An FHA domain-containing protein from bacteria posed a mixed chemical problem. At the site considered here, strands bearing hydrophobic side chains lay beside polar and charged groups, all of which a nanobody would have to accommodate as it displaced water.

Target sequence: MMELHILNKASGDTLGEFALGDSSELIIGRDESCDVRINARSISREHCVIEQVDGEMRIRDMDSRGGTYCDNERINEIRIEDGMEITVGPAVLRFLDSGL

Starting nanobody: QVQLQESGGGLVQAGGSLRLSCTTSGFFVQDYALSWFRQAPGEEREFVGAISSDDGRTYYADSVKGRFTISRDNAKNTFYLQMNSLKTEDTAVYYCAAAFEFEWKGFPALEYDYWGQGTQVTVSS

Predicted starting complex, target first:
């Protein structure tokens, strides 16, 4: 089962650990309606989305102002893999497959 | 490394004013919820006020509402507590704090991850 760990980019501290479960999509952004809300000016209202497509998890940028980054490169869409880290504003999204 | 440092504390007469500063490093003040707390001897630490990261909305404890004002200066990476009409019961160590504002599926997880060392404010009668 894939877990999402949310880290503070500046400190590296883990802010929360969450099982992604069978959700078809999780929207990440500053807006109150987002599934993962990060209330920071560097985050767009709807910034990026984690989605299950054809049995694979992907993360896709939603035309954000600040971008969604993997390995310091701005991405549009990427398949989520174990150990991957995605940076959005002041947060790092770390994906860990617990094997359950 | 994230750091917060308060300054501006001191001795002031009742009815007077004082301005506290919190200088931050290691993060941008507009990306965090920023708060002031205080603690008098033998008391629990109490919330004084906060400024939200995204819209700059401010919130105050009832005991200070109308007398204290929080503001920030993003260019200086600093935020402030302006204290007016001070009373002897405002005597305390004042702390600044920063919290990463985060919600998972509508459930807020506001924790104050970073704290200053505190600055003493003493209000004499």
């Amino acid at each position: 089962m894939m877990e999402l760990h949310i880290l503070n980019k500046a400190s590296g501290d883990t802010l929360g650990e969450f099982a992604l479960g069978d959700s078809s999509e999780l929207i990440i952004g500053r807006d109150e309606s987002c599934d993962v809300r990060i209330n920071a000016r560097s985050i767009s209202r709807e910034h990026c989305v984690i989605e299950q497509v054809d049995g694979e998890m992907r993360i896709r940028d939603m035309d954000s102002r600040g971008g969604t980054y993997c390995d310091n490169e701005r991405i549009n869409e990427i398949r989520i893999e174990d150990g991957m880290e995605i940076t959005v504003g002041p947060a790092v999204l770390r994906f860990l497959d617990s094997g359950l | 490394q994230v750091q917060l440092q308060e300054s501006g504390g001191g001795l002031v007469q009742a009815g007077g004013s004082l301005r506290l500063s919190c200088t931050t490093s290691g993060f941008f003040v507009q990306d965090y919820a920023l708060s002031w707390f205080r603690q008098a001897p033998g008391e629990e630490r109490e919330f004084v006020g906060a400024i939200s990261s995204d819209d700059g909305r401010t919130y105050y404890a009832d005991s200070v509402k109308g007398r204290f004002t929080i503001s920030r200066d993003n260019a200086k990476n600093t935020f402030y507590l302006q204290m007016n009409s001070l009373k002897t019961e405002d005597t305390a160590v004042y702390y600044c704090a920063a919290a990463f504002e985060f919600e998972w599926k509508g459930f807020p997880a506001l924790e104050y991850d970073y704290w200053g060392q505190g600055t003493q404010v003493t209000v004499s009668s």

All structures and binding effects described here came from computation, not measurement. Numbering ran sequentially along each chain, not by an antibody scheme.

In the starting model, the binder's third recognition loop, CDR3, paired its backbone with target Asp35, Arg37 and Asn39. CDR1 lay against target Ala40, Arg41 and Ser42, while CDR2 met Asn39 and nearby arginines. Each step was made on the incumbent, the best design so far, and compared with it.

The first step, F100N, was predicted to impair binding severely. Phe100 in the binder's CDR3 had rested against target Leu15, Ile38 and Pro90, and the asparagine variant could not be placed reliably. A small polar amide was probably a poor match for these nonpolar neighbours, and the starting design stayed.

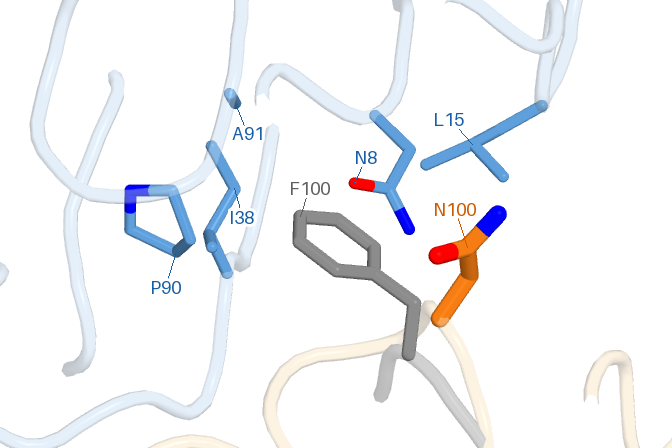
F100N is laid onto the earlier pose, with the old side chain gray, the new one orange, and target residues including Leu15, Ile38 and Pro90 blue. These views use one predicted model apiece and draw its polar contacts as dashes; the discussion ignores those that don't recur across predictions.

D54S, in CDR2, left predicted binding about the same and was not kept. The aspartate had touched target Arg30 and Asn39, formed a salt bridge with Arg37 and hydrogen-bonded through its backbone to Arg41. Serine made only a hydrogen bond to Asn39. The charge pair apparently added little, as often happens where water competes for both partners.

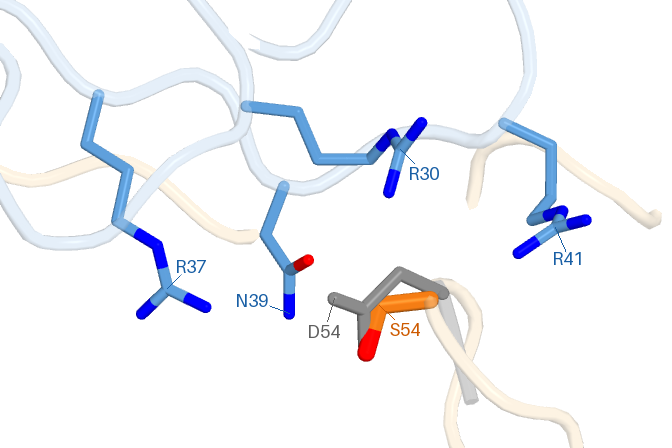
D54S is shown with target Arg30, Arg37, Asn39 and Arg41.

With F100L, binding was predicted to improve, and the variant became the incumbent. Leucine preserved the contacts with target Leu15 and Pro90, though less clearly that with Ile38, and binder Phe28 now met target Arg41. A smaller, branched hydrocarbon may have settled into this space more easily than a rigid ring.

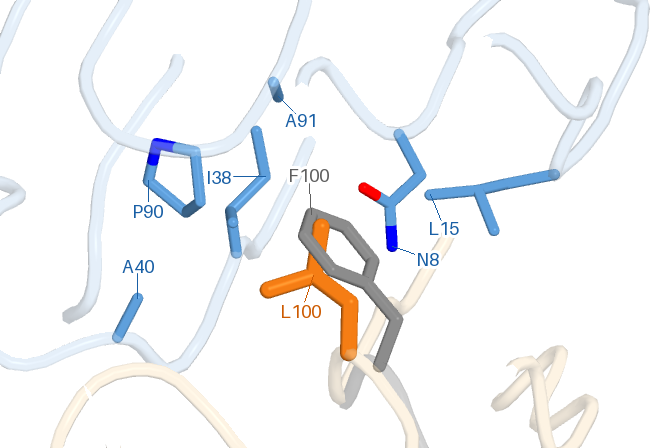
F100L appears among target Leu15, Ile38, Pro90 and Ala91.

The CDR1 swap D31E was predicted to impair binding greatly and was discarded. Binder Asp31 had lain against target Ala40 and Pro90, hydrogen-bonding to the Ser42 side chain and the backbone of Arg41 and Ser42. Glutamate kept the packing and the side-chain bond but lost the backbone bonds, and binder Phe28 left target Arg41. Since the charge was unchanged, the extra methylene probably carried the carboxylate out of position.

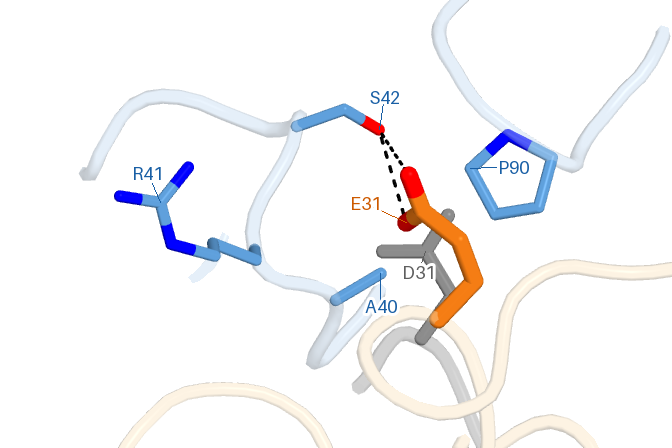
D31E is shown beside target Ala40, Arg41, Ser42 and Pro90.

D113V, in CDR3, was predicted to improve binding and was carried forward. The aspartate had no persistent partner, and valine only grazed target Asn8, Ser11, Asp13 and Leu15. Such faint contacts did not explain the gain, although removing a negative charge near target Asp13 might have helped.

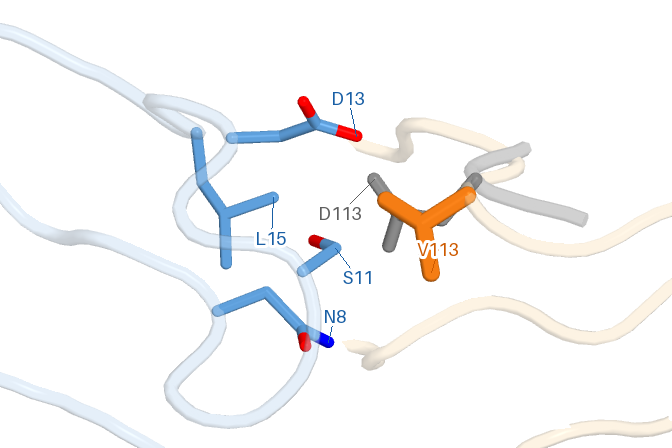
D113V is drawn with target Asn8, Ser11, Asp13 and Leu15.

Predicted binding hardly moved with A109L, and the incumbent stood. This CDR3 alanine had brushed target Leu15, whereas leucine reached target Phe18. An added hydrophobic contact was evidently not sufficient in itself.

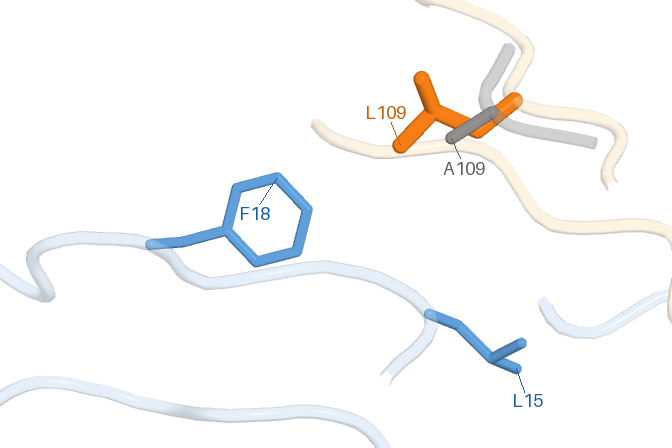
A109L appears beside target Leu15 and Phe18.

D31Y was predicted to impair binding severely, so aspartate stayed. The model gave no dependable arrangement of the complex. A bulky, neutral phenol presumably could not reproduce the compact carboxylate's hydrogen bonds to target Arg41 and Ser42.

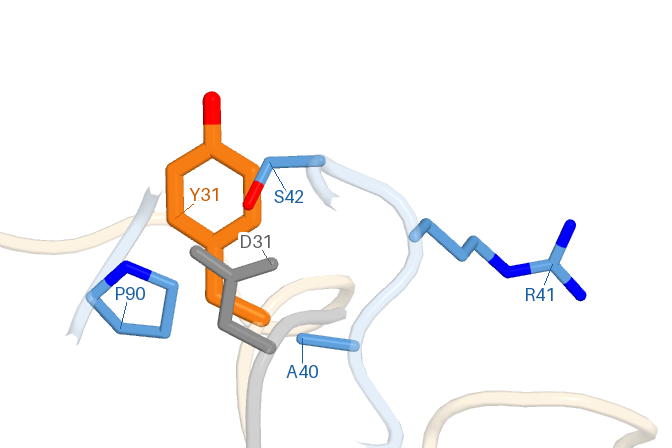
D31Y is shown with target Ala40, Arg41, Ser42 and Pro90.

The paired CDR3 swaps F102I/E111L were predicted to improve binding and gave a new incumbent. Binder Ile102 kept the phenylalanine's contacts with target Ile6 and Phe18 but exchanged Val36 for Ile38. Binder Leu111 covered target Ile6, Leu15 and Gly16, where glutamate had found no lasting partner. Binder Trp104 also reached target Leu4 and Leu20, while binder Tyr32 and Tyr114 lost hydrogen bonds to target Asn8. Fuller coverage of the hydrophobic strands plausibly outweighed those losses, though this step could not divide the credit between the swaps.

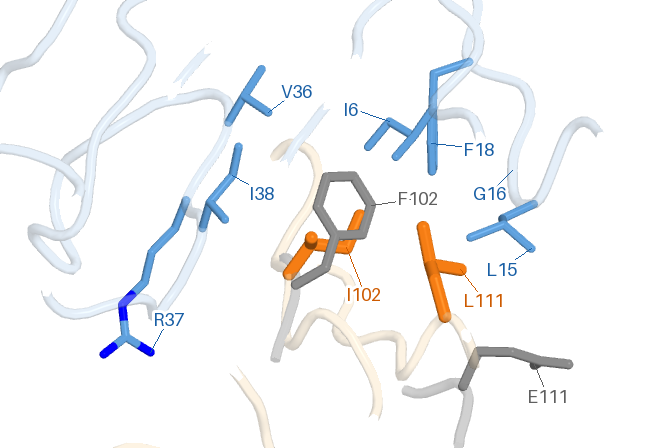
F102I/E111L is drawn against target Ile6, Leu15, Gly16, Phe18, Val36 and Ile38.

E103Q made no appreciable difference to predicted binding and was set aside. Glutamine gave up this CDR3 position's salt bridge with target Arg37 but still lay against that residue and paired with its backbone. The charge therefore seemed dispensable.

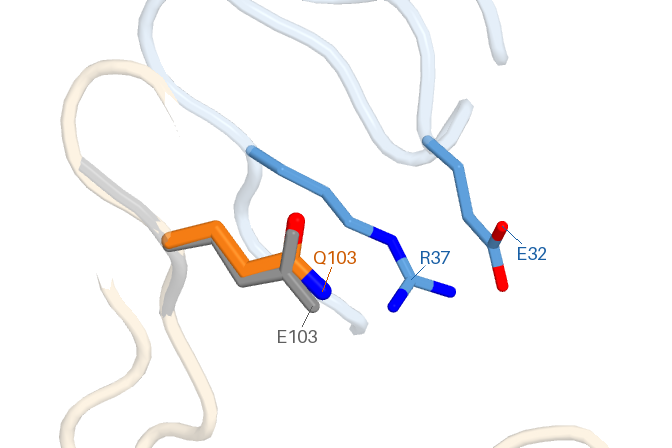
E103Q is shown near target Glu32 and Arg37.

Together, D31P/E101Q were predicted to impair binding greatly, and neither was retained. No trustworthy pose emerged. Proline lacked the carboxylate that had engaged target Arg41 and Ser42, while Glu101 in the binder's CDR3 had held target Asn39 through both backbone and side chain. Earlier results made the loss of binder Asp31 a likely cause, but the effect of E101Q remained unresolved.

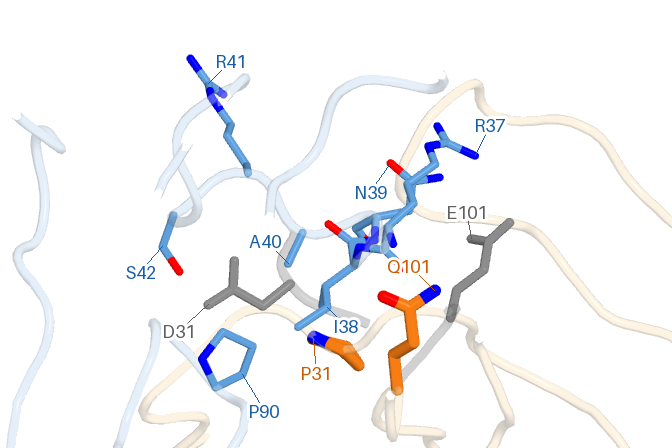
D31P/E101Q is laid onto the earlier pose beside target Asn39, Ala40, Arg41, Ser42 and Pro90.

The next step, W104F/V113T, was predicted to impair binding and was rejected. In CDR3, phenylalanine kept tryptophan's contacts with target Phe18 and Val36 and gained Ile6, but no longer reached Leu4 or Leu20. Threonine lost the hydrogen bond that the backbone of binder Val113 by then made to target Asn8. Either change could have been responsible.

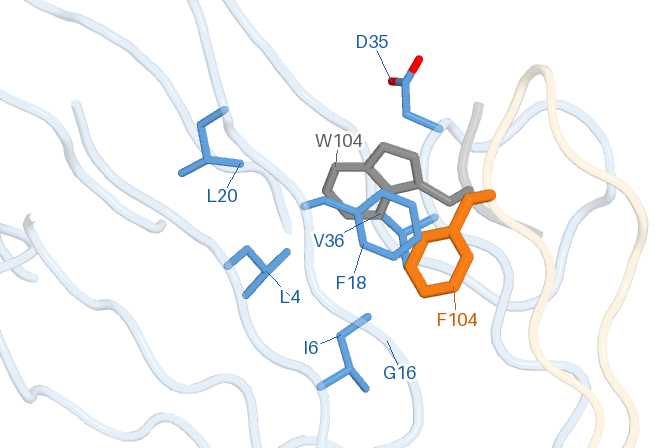
W104F appears among target Leu4, Ile6, Phe18, Leu20 and Val36.

For Q30D, in CDR1, the prediction was essentially unchanged binding, and glutamine stayed. Both residues leaned on target Arg41 and made a backbone-to-backbone hydrogen bond with it. Placing an acid beside that arginine produced no salt bridge.

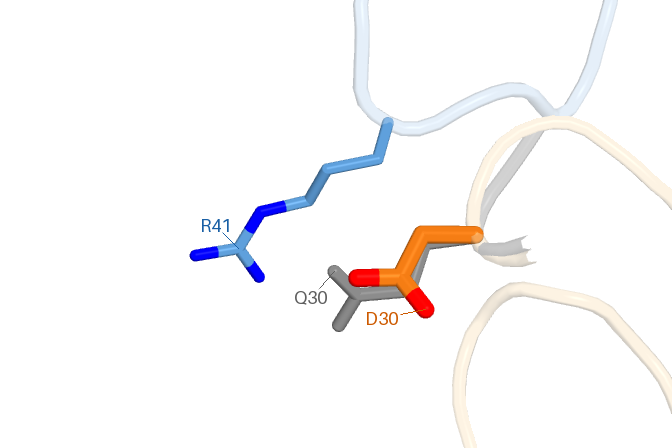
Q30D is shown with target Arg41.

L100W/V113S was predicted to impair binding sharply and was dropped. Tryptophan touched target Asn8, Leu15 and Ile38 as well as leucine's current partners, Pro90 and Ala91. However, serine lost the backbone bond to target Asn8, binder Gln30 lost its backbone bond to target Arg41, and binder Asp31 and Tyr32 withdrew from target Pro90. The large indole may have crowded CDR1 away, although its effect could not be separated from that of serine.

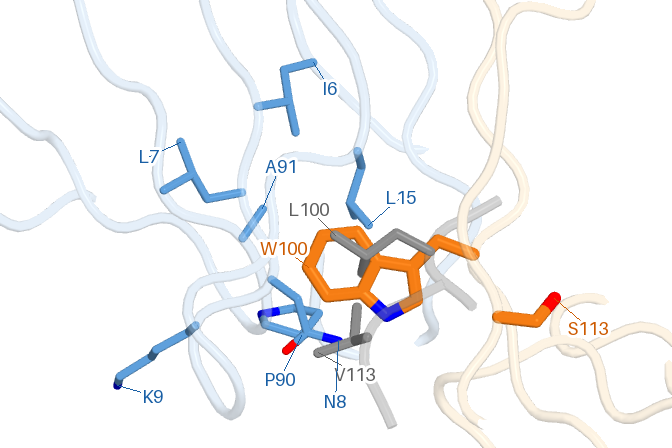
L100W/V113S is drawn with target Asn8, Leu15, Pro90 and Ala91.

L111N was predicted to impair binding, so leucine remained. Asparagine made no sustained contact where leucine had covered target Ile6, Leu15 and Gly16, and several contacts elsewhere shifted. This single swap supported the inference that a nonpolar side chain at binder position 111 was useful in itself.

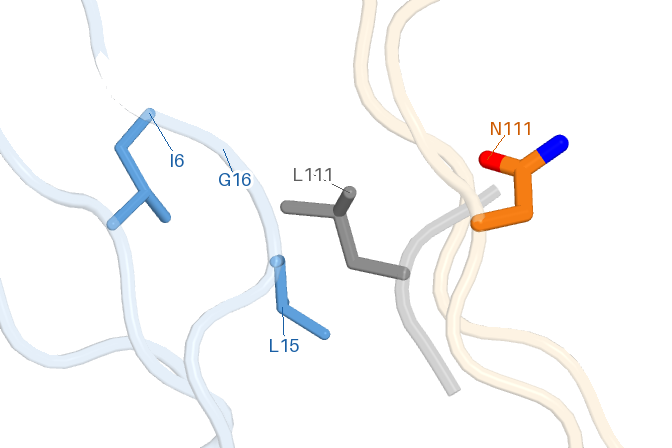
L111N appears beside target Ile6, Leu15 and Gly16.

W104Y was predicted to leave binding much as it was, and the incumbent kept tryptophan. Tyrosine retained target Phe18 and Val36 and lost Leu4 and Leu20, but it touched Ala19 and hydrogen-bonded to that residue's backbone. The new polar contact may have compensated for the smaller ring.

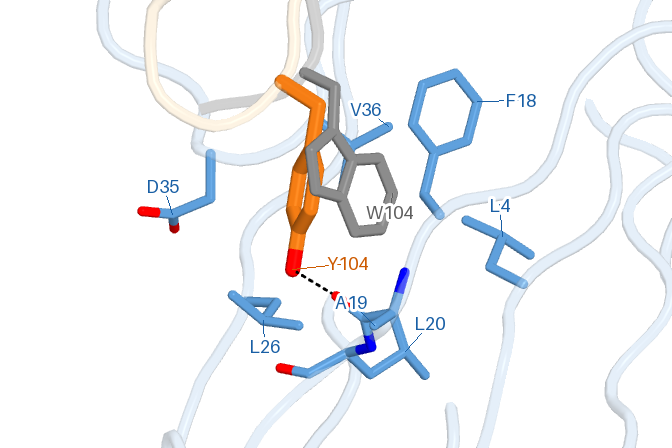
W104Y is shown among target Leu4, Phe18, Ala19, Leu20 and Val36.

Little change in binding was predicted for K105R/Y112F, and neither CDR3 swap was adopted. Arginine preserved lysine's backbone pairing with target Asp35 and added a hydrogen bond to Ser23, without evident benefit. Phenylalanine, like the tyrosine before it, merely skimmed target Asn8 and Leu15.

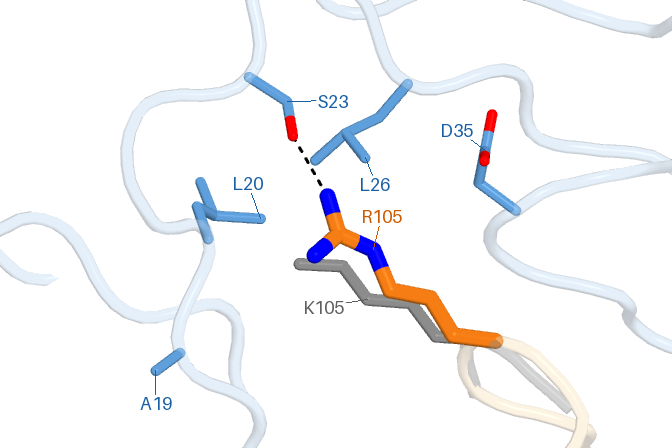
K105R is drawn near target Leu20, Ser23 and Asp35.

The combination F28V/I102F was predicted to impair binding greatly and was not kept. Valine in CDR1 lost the contact that binder Phe28 had made with target Arg41, and binder Gln30 lost its backbone bond to the same residue. The restored binder Phe102 again took target Val36 in place of Ile38. Both loops may have fitted less well, but neither swap was tested alone.

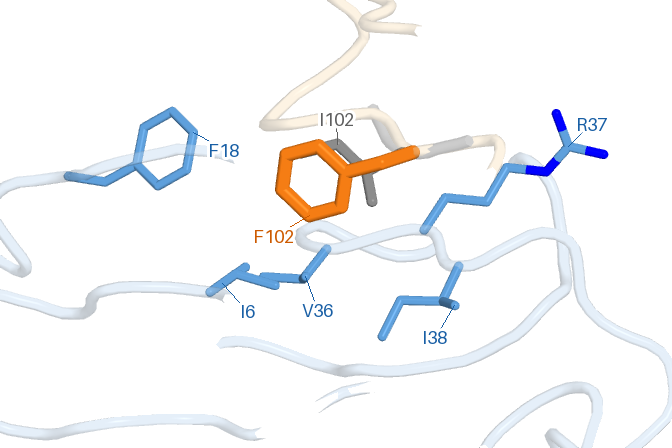
I102F appears with target Ile6, Phe18, Val36 and Ile38.

The charge reversal E103R left predicted binding about level, and the incumbent stood. The salt bridge to target Arg37 gave way to neighbouring positive charges, yet the backbone pairing survived. Binder Lys105 also gained contacts with target Leu20 and Leu26, which may have offset some repulsion. As with glutamine, the main chain seemed to matter more than the charge.

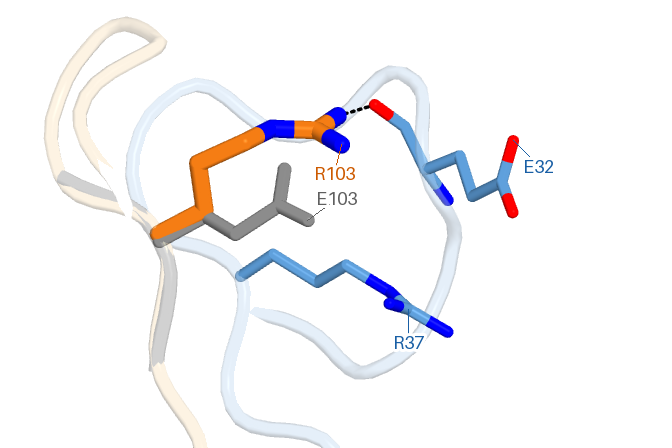
E103R is shown beside target Glu32 and Arg37.

The best design overall carried F100L/F102I/E111L/D113V. It was predicted to bind far better than the starting nanobody, and its interface was modelled with confidence.

Final sequence: QVQLQESGGGLVQAGGSLRLSCTTSGFFVQDYALSWFRQAPGEEREFVGAISSDDGRTYYADSVKGRFTISRDNAKNTFYLQMNSLKTEDTAVYYCAAALEIEWKGFPALLYVYWGQGTQVTVSS

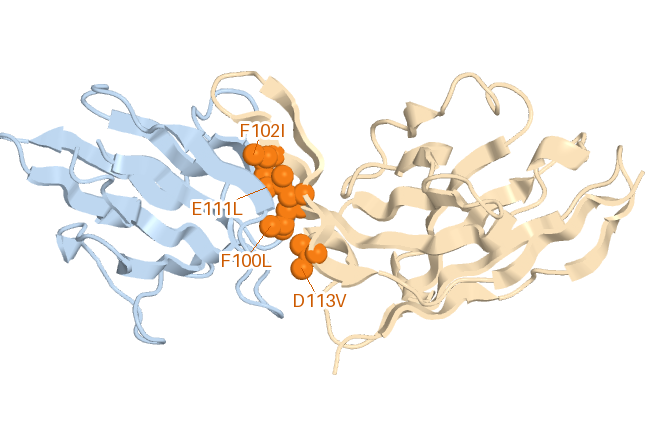
The whole final complex is shown with the target pale blue, the binder pale orange and the side chains that differ from the start as orange spheres.

The predictions favored a binder that joined a precise polar anchor to well-fitted hydrophobic packing. The anchor was binder Asp31, whose short carboxylate engaged the target loop at Arg41 and Ser42, with binder Phe28 alongside. In CDR3, the preferred set was Leu100 against target Pro90 and Ala91, Ile102 and Leu111 over the target's hydrophobic strands, tryptophan or tyrosine at 104 against target Phe18, and valine rather than aspartate at 113. Binder positions 101, 103 and 105 supplied backbone pairing with target Asn39, Arg37 and Asp35, whereas salt bridges to Arg37 appeared to count for little.

The modelled results argued against replacing binder Asp31, even with glutamate, and against small polar residues at binder positions 100 and 111. Less certainly, they warned against an oversized ring at 100, whose added contacts came with a looser fit of the neighbouring loop.